Shaping a minibinder against a plant HNH domain-containing protein

A surface that mixes greasy side chains with hydroxyls, charges and exposed backbone is an awkward thing to bind, because a partner must cover the nonpolar parts without stranding polar groups away from water. The site considered here, made of helices and loops on an HNH domain-containing protein from land plants, poses this problem.

The target sequence is: MVRGLSRGVRGIVKQSRKHKQGEEDSEPRSPPSGPRSFPPDVKELCWQKAEVVKGRDPTRWRRDPVGNLVFRKLVGCSGCLCYDYDHVIPYSKGGTSTVENCQVLQAAVNRAKGNRTHIAMSELAQKSVYCRLSGRDMDVMEMTAYGDVHHEPGGCNIQ

The starting minibinder, 92 residues long, is: MKVKLKKGDEIFEIEIKEKGKKAKLFIRELNDDDETIGEVKINANEFHKLKKSENATAYVFVEGDDHYMFIMNSFGLAVLTVNGELLPFKIL

Folding the sequences together gives this model.
Amino acid sequence: MVRGLSRGVRGIVKQSRKHKQGEEDSEPRSPPSGPRSFPPDVKELCWQKAEVVKGRDPTRWRRDPVGNLVFRKLVGCSGCLCYDYDHVIPYSKGGTSTVENCQVLQAAVNRAKGNRTHIAMSELAQKSVYCRLSGRDMDVMEMTAYGDVHHEPGGCNIQ
Amino acid sequence: MKVKLKKGDEIFEIEIKEKGKKAKLFIRELNDDDETIGEVKINANEFHKLKKSENATAYVFVEGDDHYMFIMNSFGLAVLTVNGELLPFKIL
């Protein structure tokens, strides 16, 4: 019986949906002064602002504002666990590349948000791409990406 | 790139053919004689290669609404995710 990966891949990929986008292009704007990209030190501070995942190393795992799990190594990709450093006030609408205006956001949610500023967090959450990771799956991710597994960072425990 | 993987007693092969911002991902199951007994081909319209350290490389593929991620490291471990479902492997 061919039980393995080929069957799993086929069974999973048949469910697809289209999303609609197209509301962010109507604003007349000039770019703000300053760079569009967040500087590296701002990105680090932005990561540190994101919600920690209980029991996990906060340098490796965070939650975005809508509750999605993100993994430190997966910046700028399009899958689940992938994230961007996002301007809360969009750059195209005058937002600056400062820590106060930076959030970690799942890349799929960020793409759906575009440059819109009035979307409820509950609506953005509906755009999420989900990974179904157990704690053991998270260990496997860490072992594969970092070569070790960290639980209960020293700053949070009396150990 | 091409890599042979083990999951339990099952043998697999991942092949990635990059074409700029696109890629083809082949996922093959092999029998004990190294013959392909199953193959899935993904033609990704969007492809990311994330080489953030010397020890691990991540490959991310998007084909329509489906997403795949393959991570392998220099310590002999790999993972494949298929729409968020994780499959761990040892590299052969």

All structures here are computed, and each verdict on binding is a prediction from a modeled interface, not a measurement. Each trial alters the template, meaning the best design so far.

The binder meets the site mainly with its strands. Its Glu46 forms a salt bridge with target Arg111, and both Glu46 and His48 hydrogen-bond to target Ser78. Binder Leu50, Val60 and Met69 cover the target loop around Leu74 and Cys77, while binder Ile71, Asn73, Val79 and Leu86 lie along the target helix bearing Met141 and Thr144.

The first trial is Ala58→Val, and its predicted effect on binding is unfavorable. On strand 5, alanine only grazes target Leu74, whereas valine rests against it. The binder shifts, adding contacts from its Lys52 to target Lys73 and from its His67 to target Ser78. These gains do not explain the setback, and alanine stays.

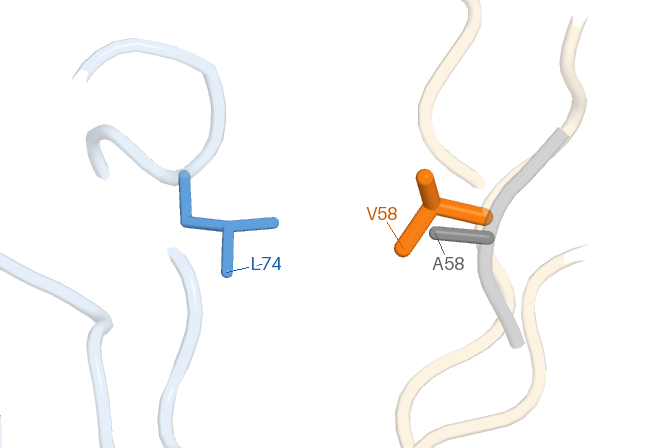
Ala58→Val is shown beside target Leu74, with the old side chain gray, the new one orange and the target blue. Here and below, any dashes link polar atoms that lie close in one sampled model; the text follows the consensus of the predictions, so the two can differ.

Under Glu85→Thr, the interface is expected to become neither stronger nor weaker. The strand 8 glutamate has no lasting partner, while threonine reaches target Ile12, and the binder moves so that its His67 hydrogen-bonds to the backbone of target Ser78. Extra contact need not bring a net benefit, and the template is unchanged.

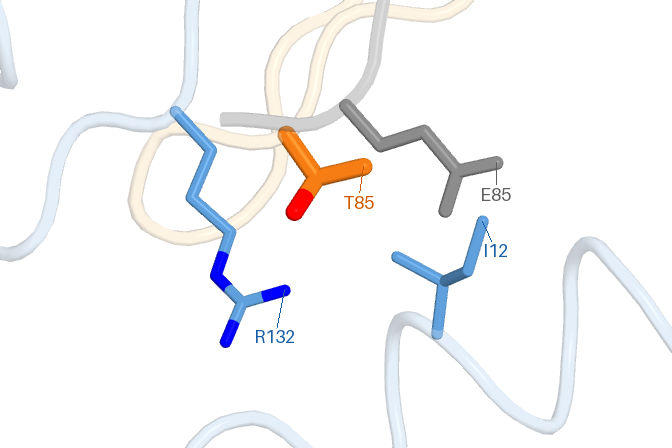
Glu85→Thr is shown with target Ile12 and Arg132.

With Leu77→Glu, the modeled complex seems far more loosely bound. Leucine on strand 7 lightly brushes target Met143 and Thr144, and the variant cannot be placed reliably on the target. A carboxylate probably pays dearly for shedding water beside this uncharged patch, so leucine is kept.

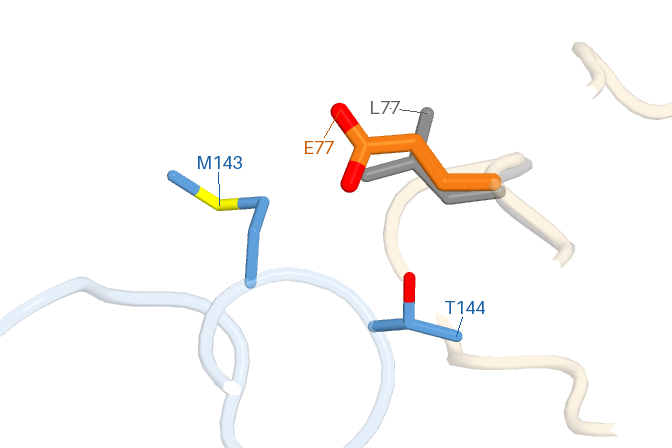
Leu77→Glu is laid onto the earlier pose, beside target Met143 and Thr144.

The Met69→Glu variant's predicted grip is much looser than the template's. Methionine on strand 6 lies against target Leu74, and with glutamate no convincing bound arrangement emerges. A leucine offers nothing to offset a buried charge, which is the likely difficulty. Methionine remains.

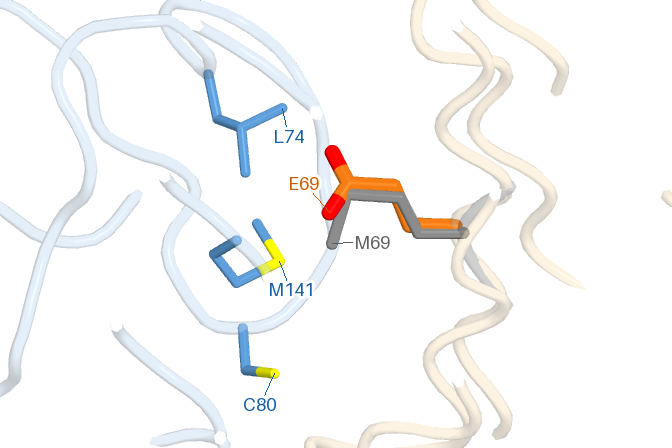
Met69→Glu is overlaid on the earlier pose with target Leu74, Cys80 and Met141.

For Phe89→Ile, the computed effect on binding is strongly unfavorable. This strand 8 phenylalanine has no persistent target contact, yet the variant's position becomes uncertain. The contacts give no explanation, though the ring may support the binder's own fold. The replacement is dropped.

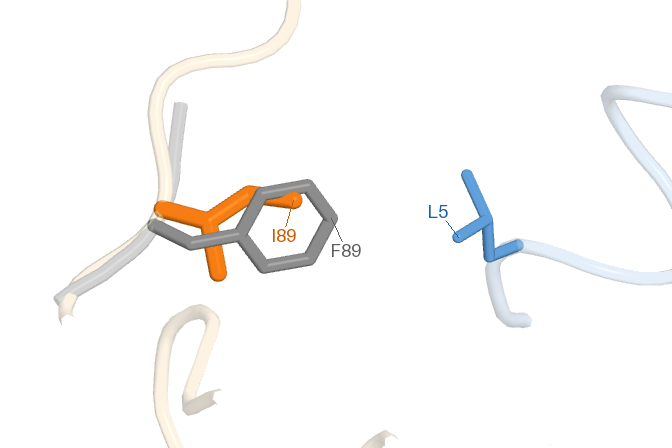
Phe89→Ile is laid onto the earlier pose, with target Leu5 drawn.

Under Thr81→Ile, the interface is predicted to become stronger. Threonine on strand 7 has no regular partner, whereas isoleucine, with the binder repositioned, lightly meets target Cys80, Leu81 and Met141. Exchanging a hydroxyl for hydrocarbon plausibly suits these nonpolar neighbors. This variant becomes the template.

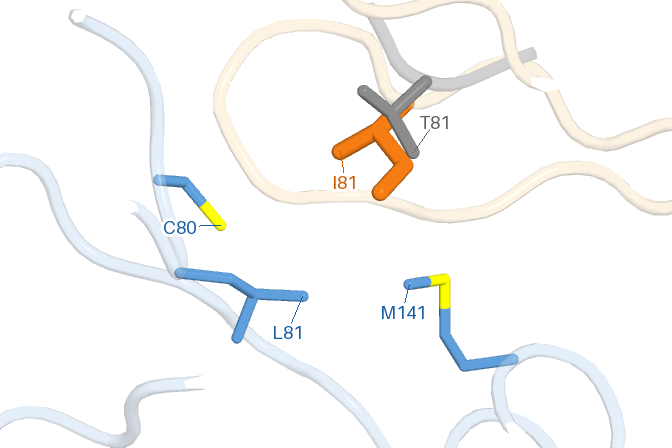
Thr81→Ile is shown with target Cys80, Leu81 and Met141.

With His67→Gln, the complex seems more loosely bound in the model. On strand 6, both residues hydrogen-bond to the backbone of target Ser78 and sit against target Gly79 and Val129. Glutamine also bonds to the backbone of target Cys80, and binder Leu50 regains contact with target Leu74. The contacts leave the decline unexplained, although fixing a flexible side chain in place may carry a cost. Histidine stays.

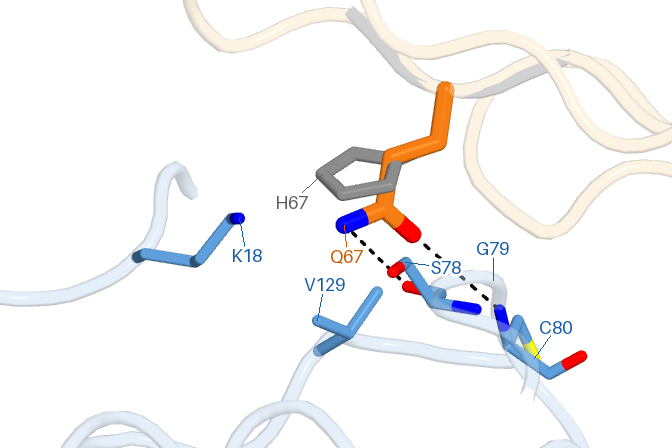
His67→Gln is shown near target Ser78, Gly79, Cys80 and Val129, with the old binder laid onto the new pose.

The Leu50→Phe variant's computed grip is looser than before. Either side chain on strand 4 leans on target Cys77, but nearby binder His48 loses its hydrogen bond to target Ser78. The bulkier ring may disturb the fit along this loop, and the template keeps leucine.

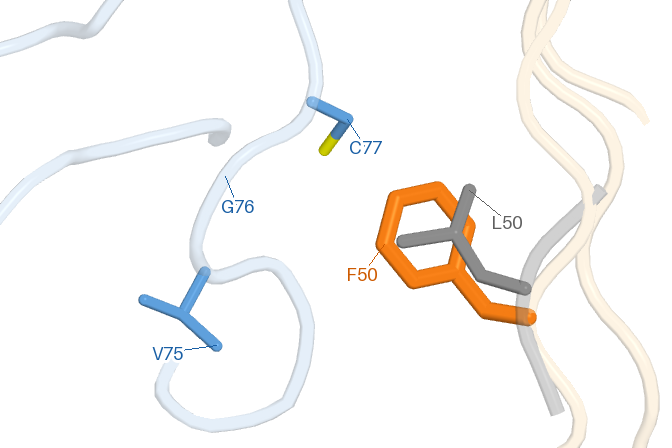
Leu50→Phe is shown with target Val75, Gly76 and Cys77.

The next trial pairs Lys52→Tyr with Ile71→Val, and the predicted effect is favorable. On strand 4, lysine contacts target Lys73, while tyrosine extends to Leu74 as well. On strand 6, valine keeps isoleucine's contacts with target Met141 and Thr144, though binder Leu86 parts from Met141. Removing a positive charge beside Lys73 may help, but neither replacement can be credited alone. Both enter the template.

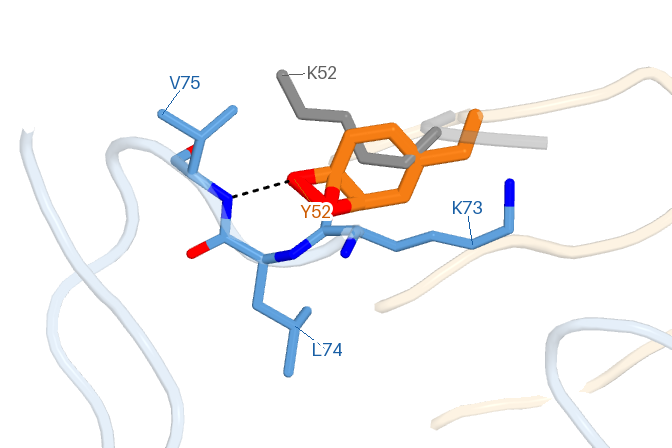
Lys52→Tyr is shown near target Lys73, Leu74 and Val75, with the old binder laid onto the new pose.

Under Ala78→Tyr, the interface is expected to become much weaker. Alanine on strand 7 just reaches target Thr144, whereas tyrosine finds no stable partner. The binder shifts, its Val71 losing target Met141 and its Leu86 losing target Val140. The large ring probably cannot be accommodated without unsettling the fit along the helix, and it is not retained.

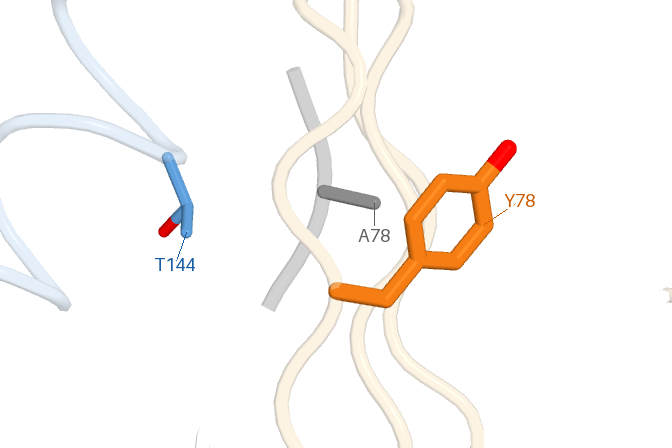
Ala78→Tyr is shown beside target Thr144.

With Leu86→Asn, the modeled complex seems far less tightly bound. Leucine on strand 8 lies against target Asp137 and Val140, and the variant has no dependable placement. Asparagine is similar in size, so its polar amide is probably a poor substitute for hydrocarbon here. Leucine stays.

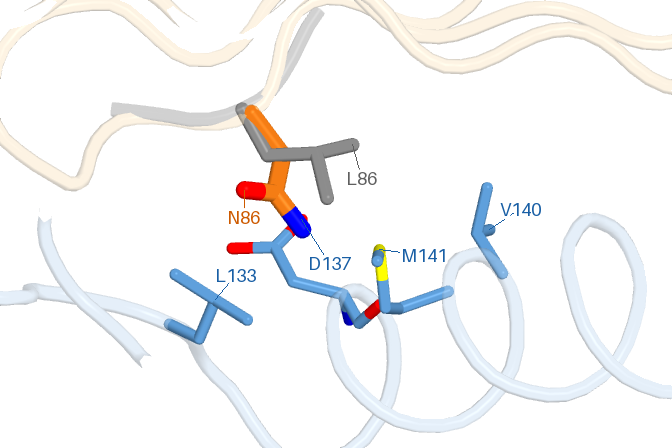
Leu86→Asn is overlaid on the earlier pose with target Leu133, Asp137, Val140 and Met141.

The Ala78→Ser variant's predicted grip is looser than the template's. Serine skims target Thr144 just as alanine does, so the contacts do not account for the difference. Together with the tyrosine result, this suggests a preference for a side chain that is both small and nonpolar. Alanine is kept.

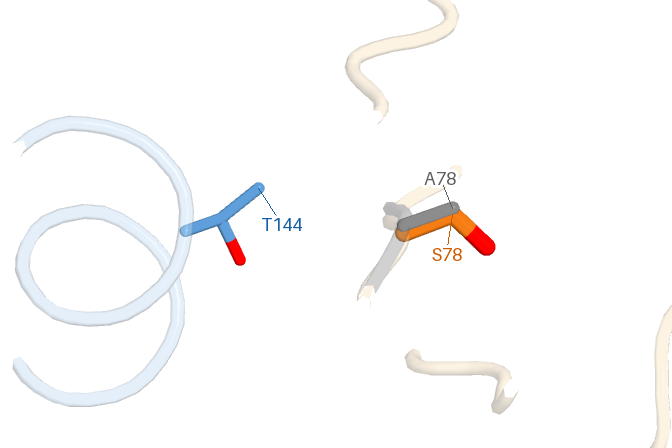
Ala78→Ser is shown beside target Thr144.

For Tyr52→Leu, the computed effect on binding is strongly favorable. Leucine gives up tyrosine's contact with target Leu74 but stays against Lys73, and its backbone now hydrogen-bonds to that lysine. The smaller side chain may let the main chain settle into a better bonding position. This variant becomes the template.

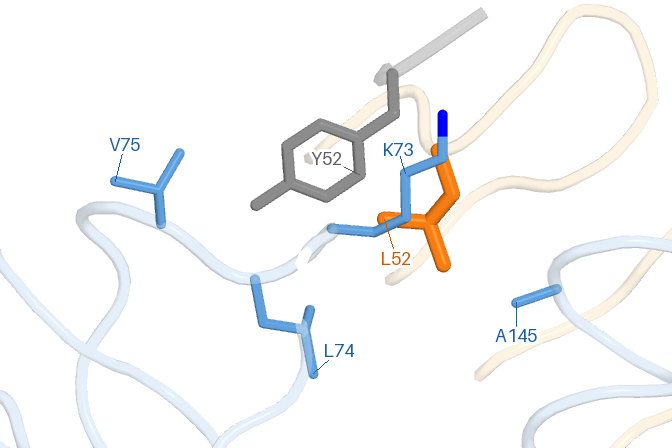
Tyr52→Leu is shown with target Lys73, Leu74, Val75 and Ala145.

Under Val79→Gly, the interface is predicted to stay about as strong. Valine on strand 7 makes glancing contact with target Val140, Met141 and Thr144, which glycine loses. As the binder moves, its Leu86 meets target Met141 and its Pro88 meets target Val140, perhaps compensating. The template retains valine.

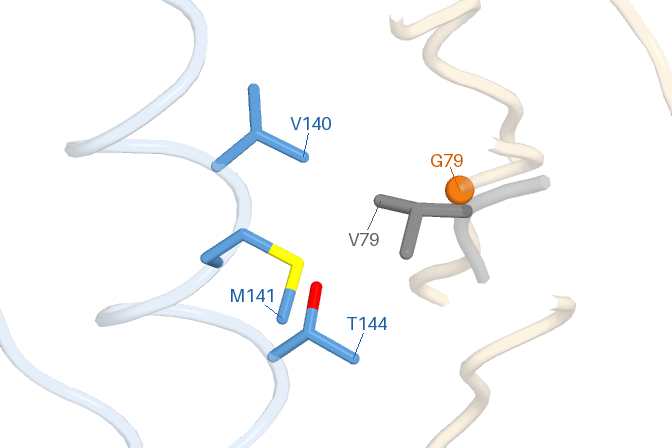
Val79→Gly is shown with target Val140, Met141 and Thr144.

With Ile27→Val, the modeled complex seems about as tightly bound as before. Both residues on strand 3 only brush target Val9, so trimming a carbon here probably matters little. Isoleucine remains.

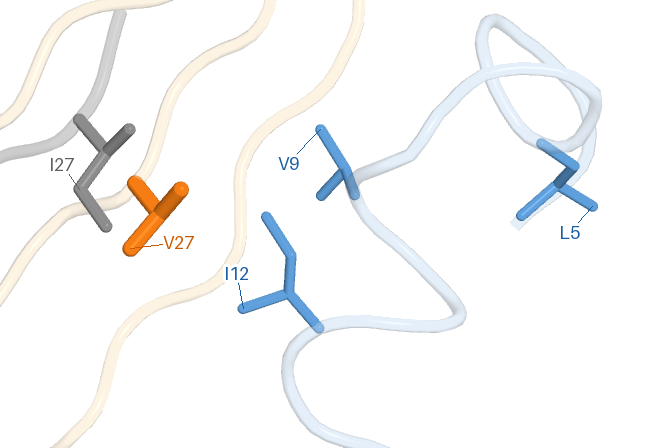
Ile27→Val is shown with target Leu5, Val9 and Ile12.

The His48→Ser variant's predicted grip is no tighter or looser than before. Histidine on strand 4 rests on target Cys77 and hydrogen-bonds to target Ser78, while serine keeps only a faint touch on Cys77. That bond appears dispensable, so its loss alone is unlikely to explain the Leu50→Phe result. The template is unchanged.

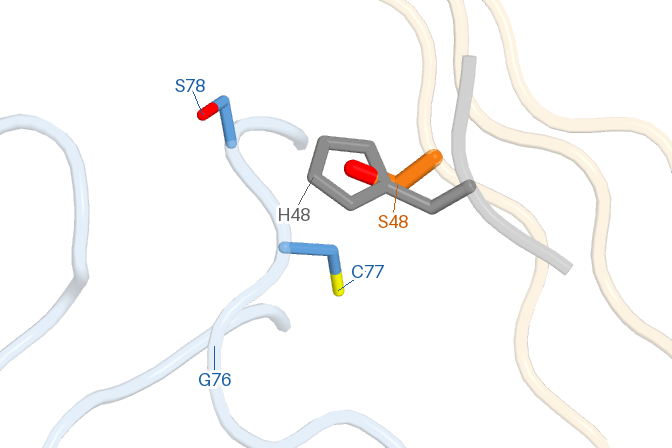
His48→Ser is shown with target Gly76, Cys77 and Ser78.

The best design overall carries Lys52→Leu, Ile71→Val and Thr81→Ile. Its interface is modeled with confidence, and it is predicted to bind far better than the start.

Its sequence is: MKVKLKKGDEIFEIEIKEKGKKAKLFIRELNDDDETIGEVKINANEFHKLKLSENATAYVFVEGDDHYMFVMNSFGLAVLIVNGELLPFKIL

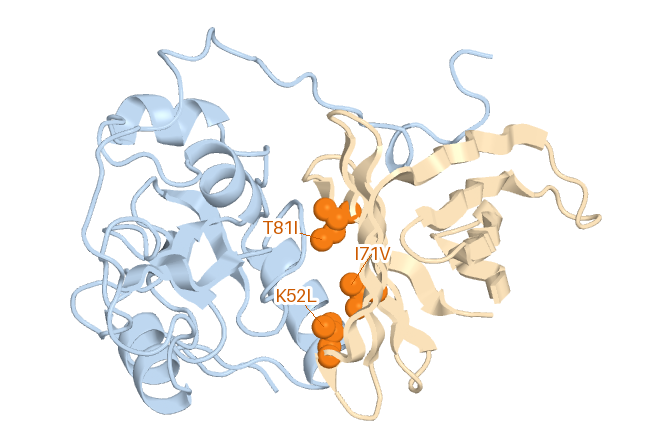
The whole final complex shows the target in pale blue and the binder in pale orange, with side chains that differ from the start as orange spheres.

Against this target, the predictions favor a largely nonpolar binder face. Met69 covers target Leu74, Leu77 meets target Met143, Ile81 meets target Cys80, and Leu86 lies on target Leu133, Asp137 and Val140. At binder position 52 they favor leucine over tyrosine, with a backbone hydrogen bond to target Lys73. Polar links complete the modeled interface, from binder Glu46 to target Ser78 and Arg111, from Asn73 to target Thr144, and from Gly84 to target Arg132, though no trial tests these directly.

The predictions also favor keeping the binder's small Ala58 and Ala78, along with Leu50, His67 and Phe89, while positions 27, 48, 79 and 85 tolerate the replacements tried. They argue most strongly against a negative charge at 69 or 77, a polar amide at 86, a bulky ring at 78, and trading the ring at 89 for isoleucine.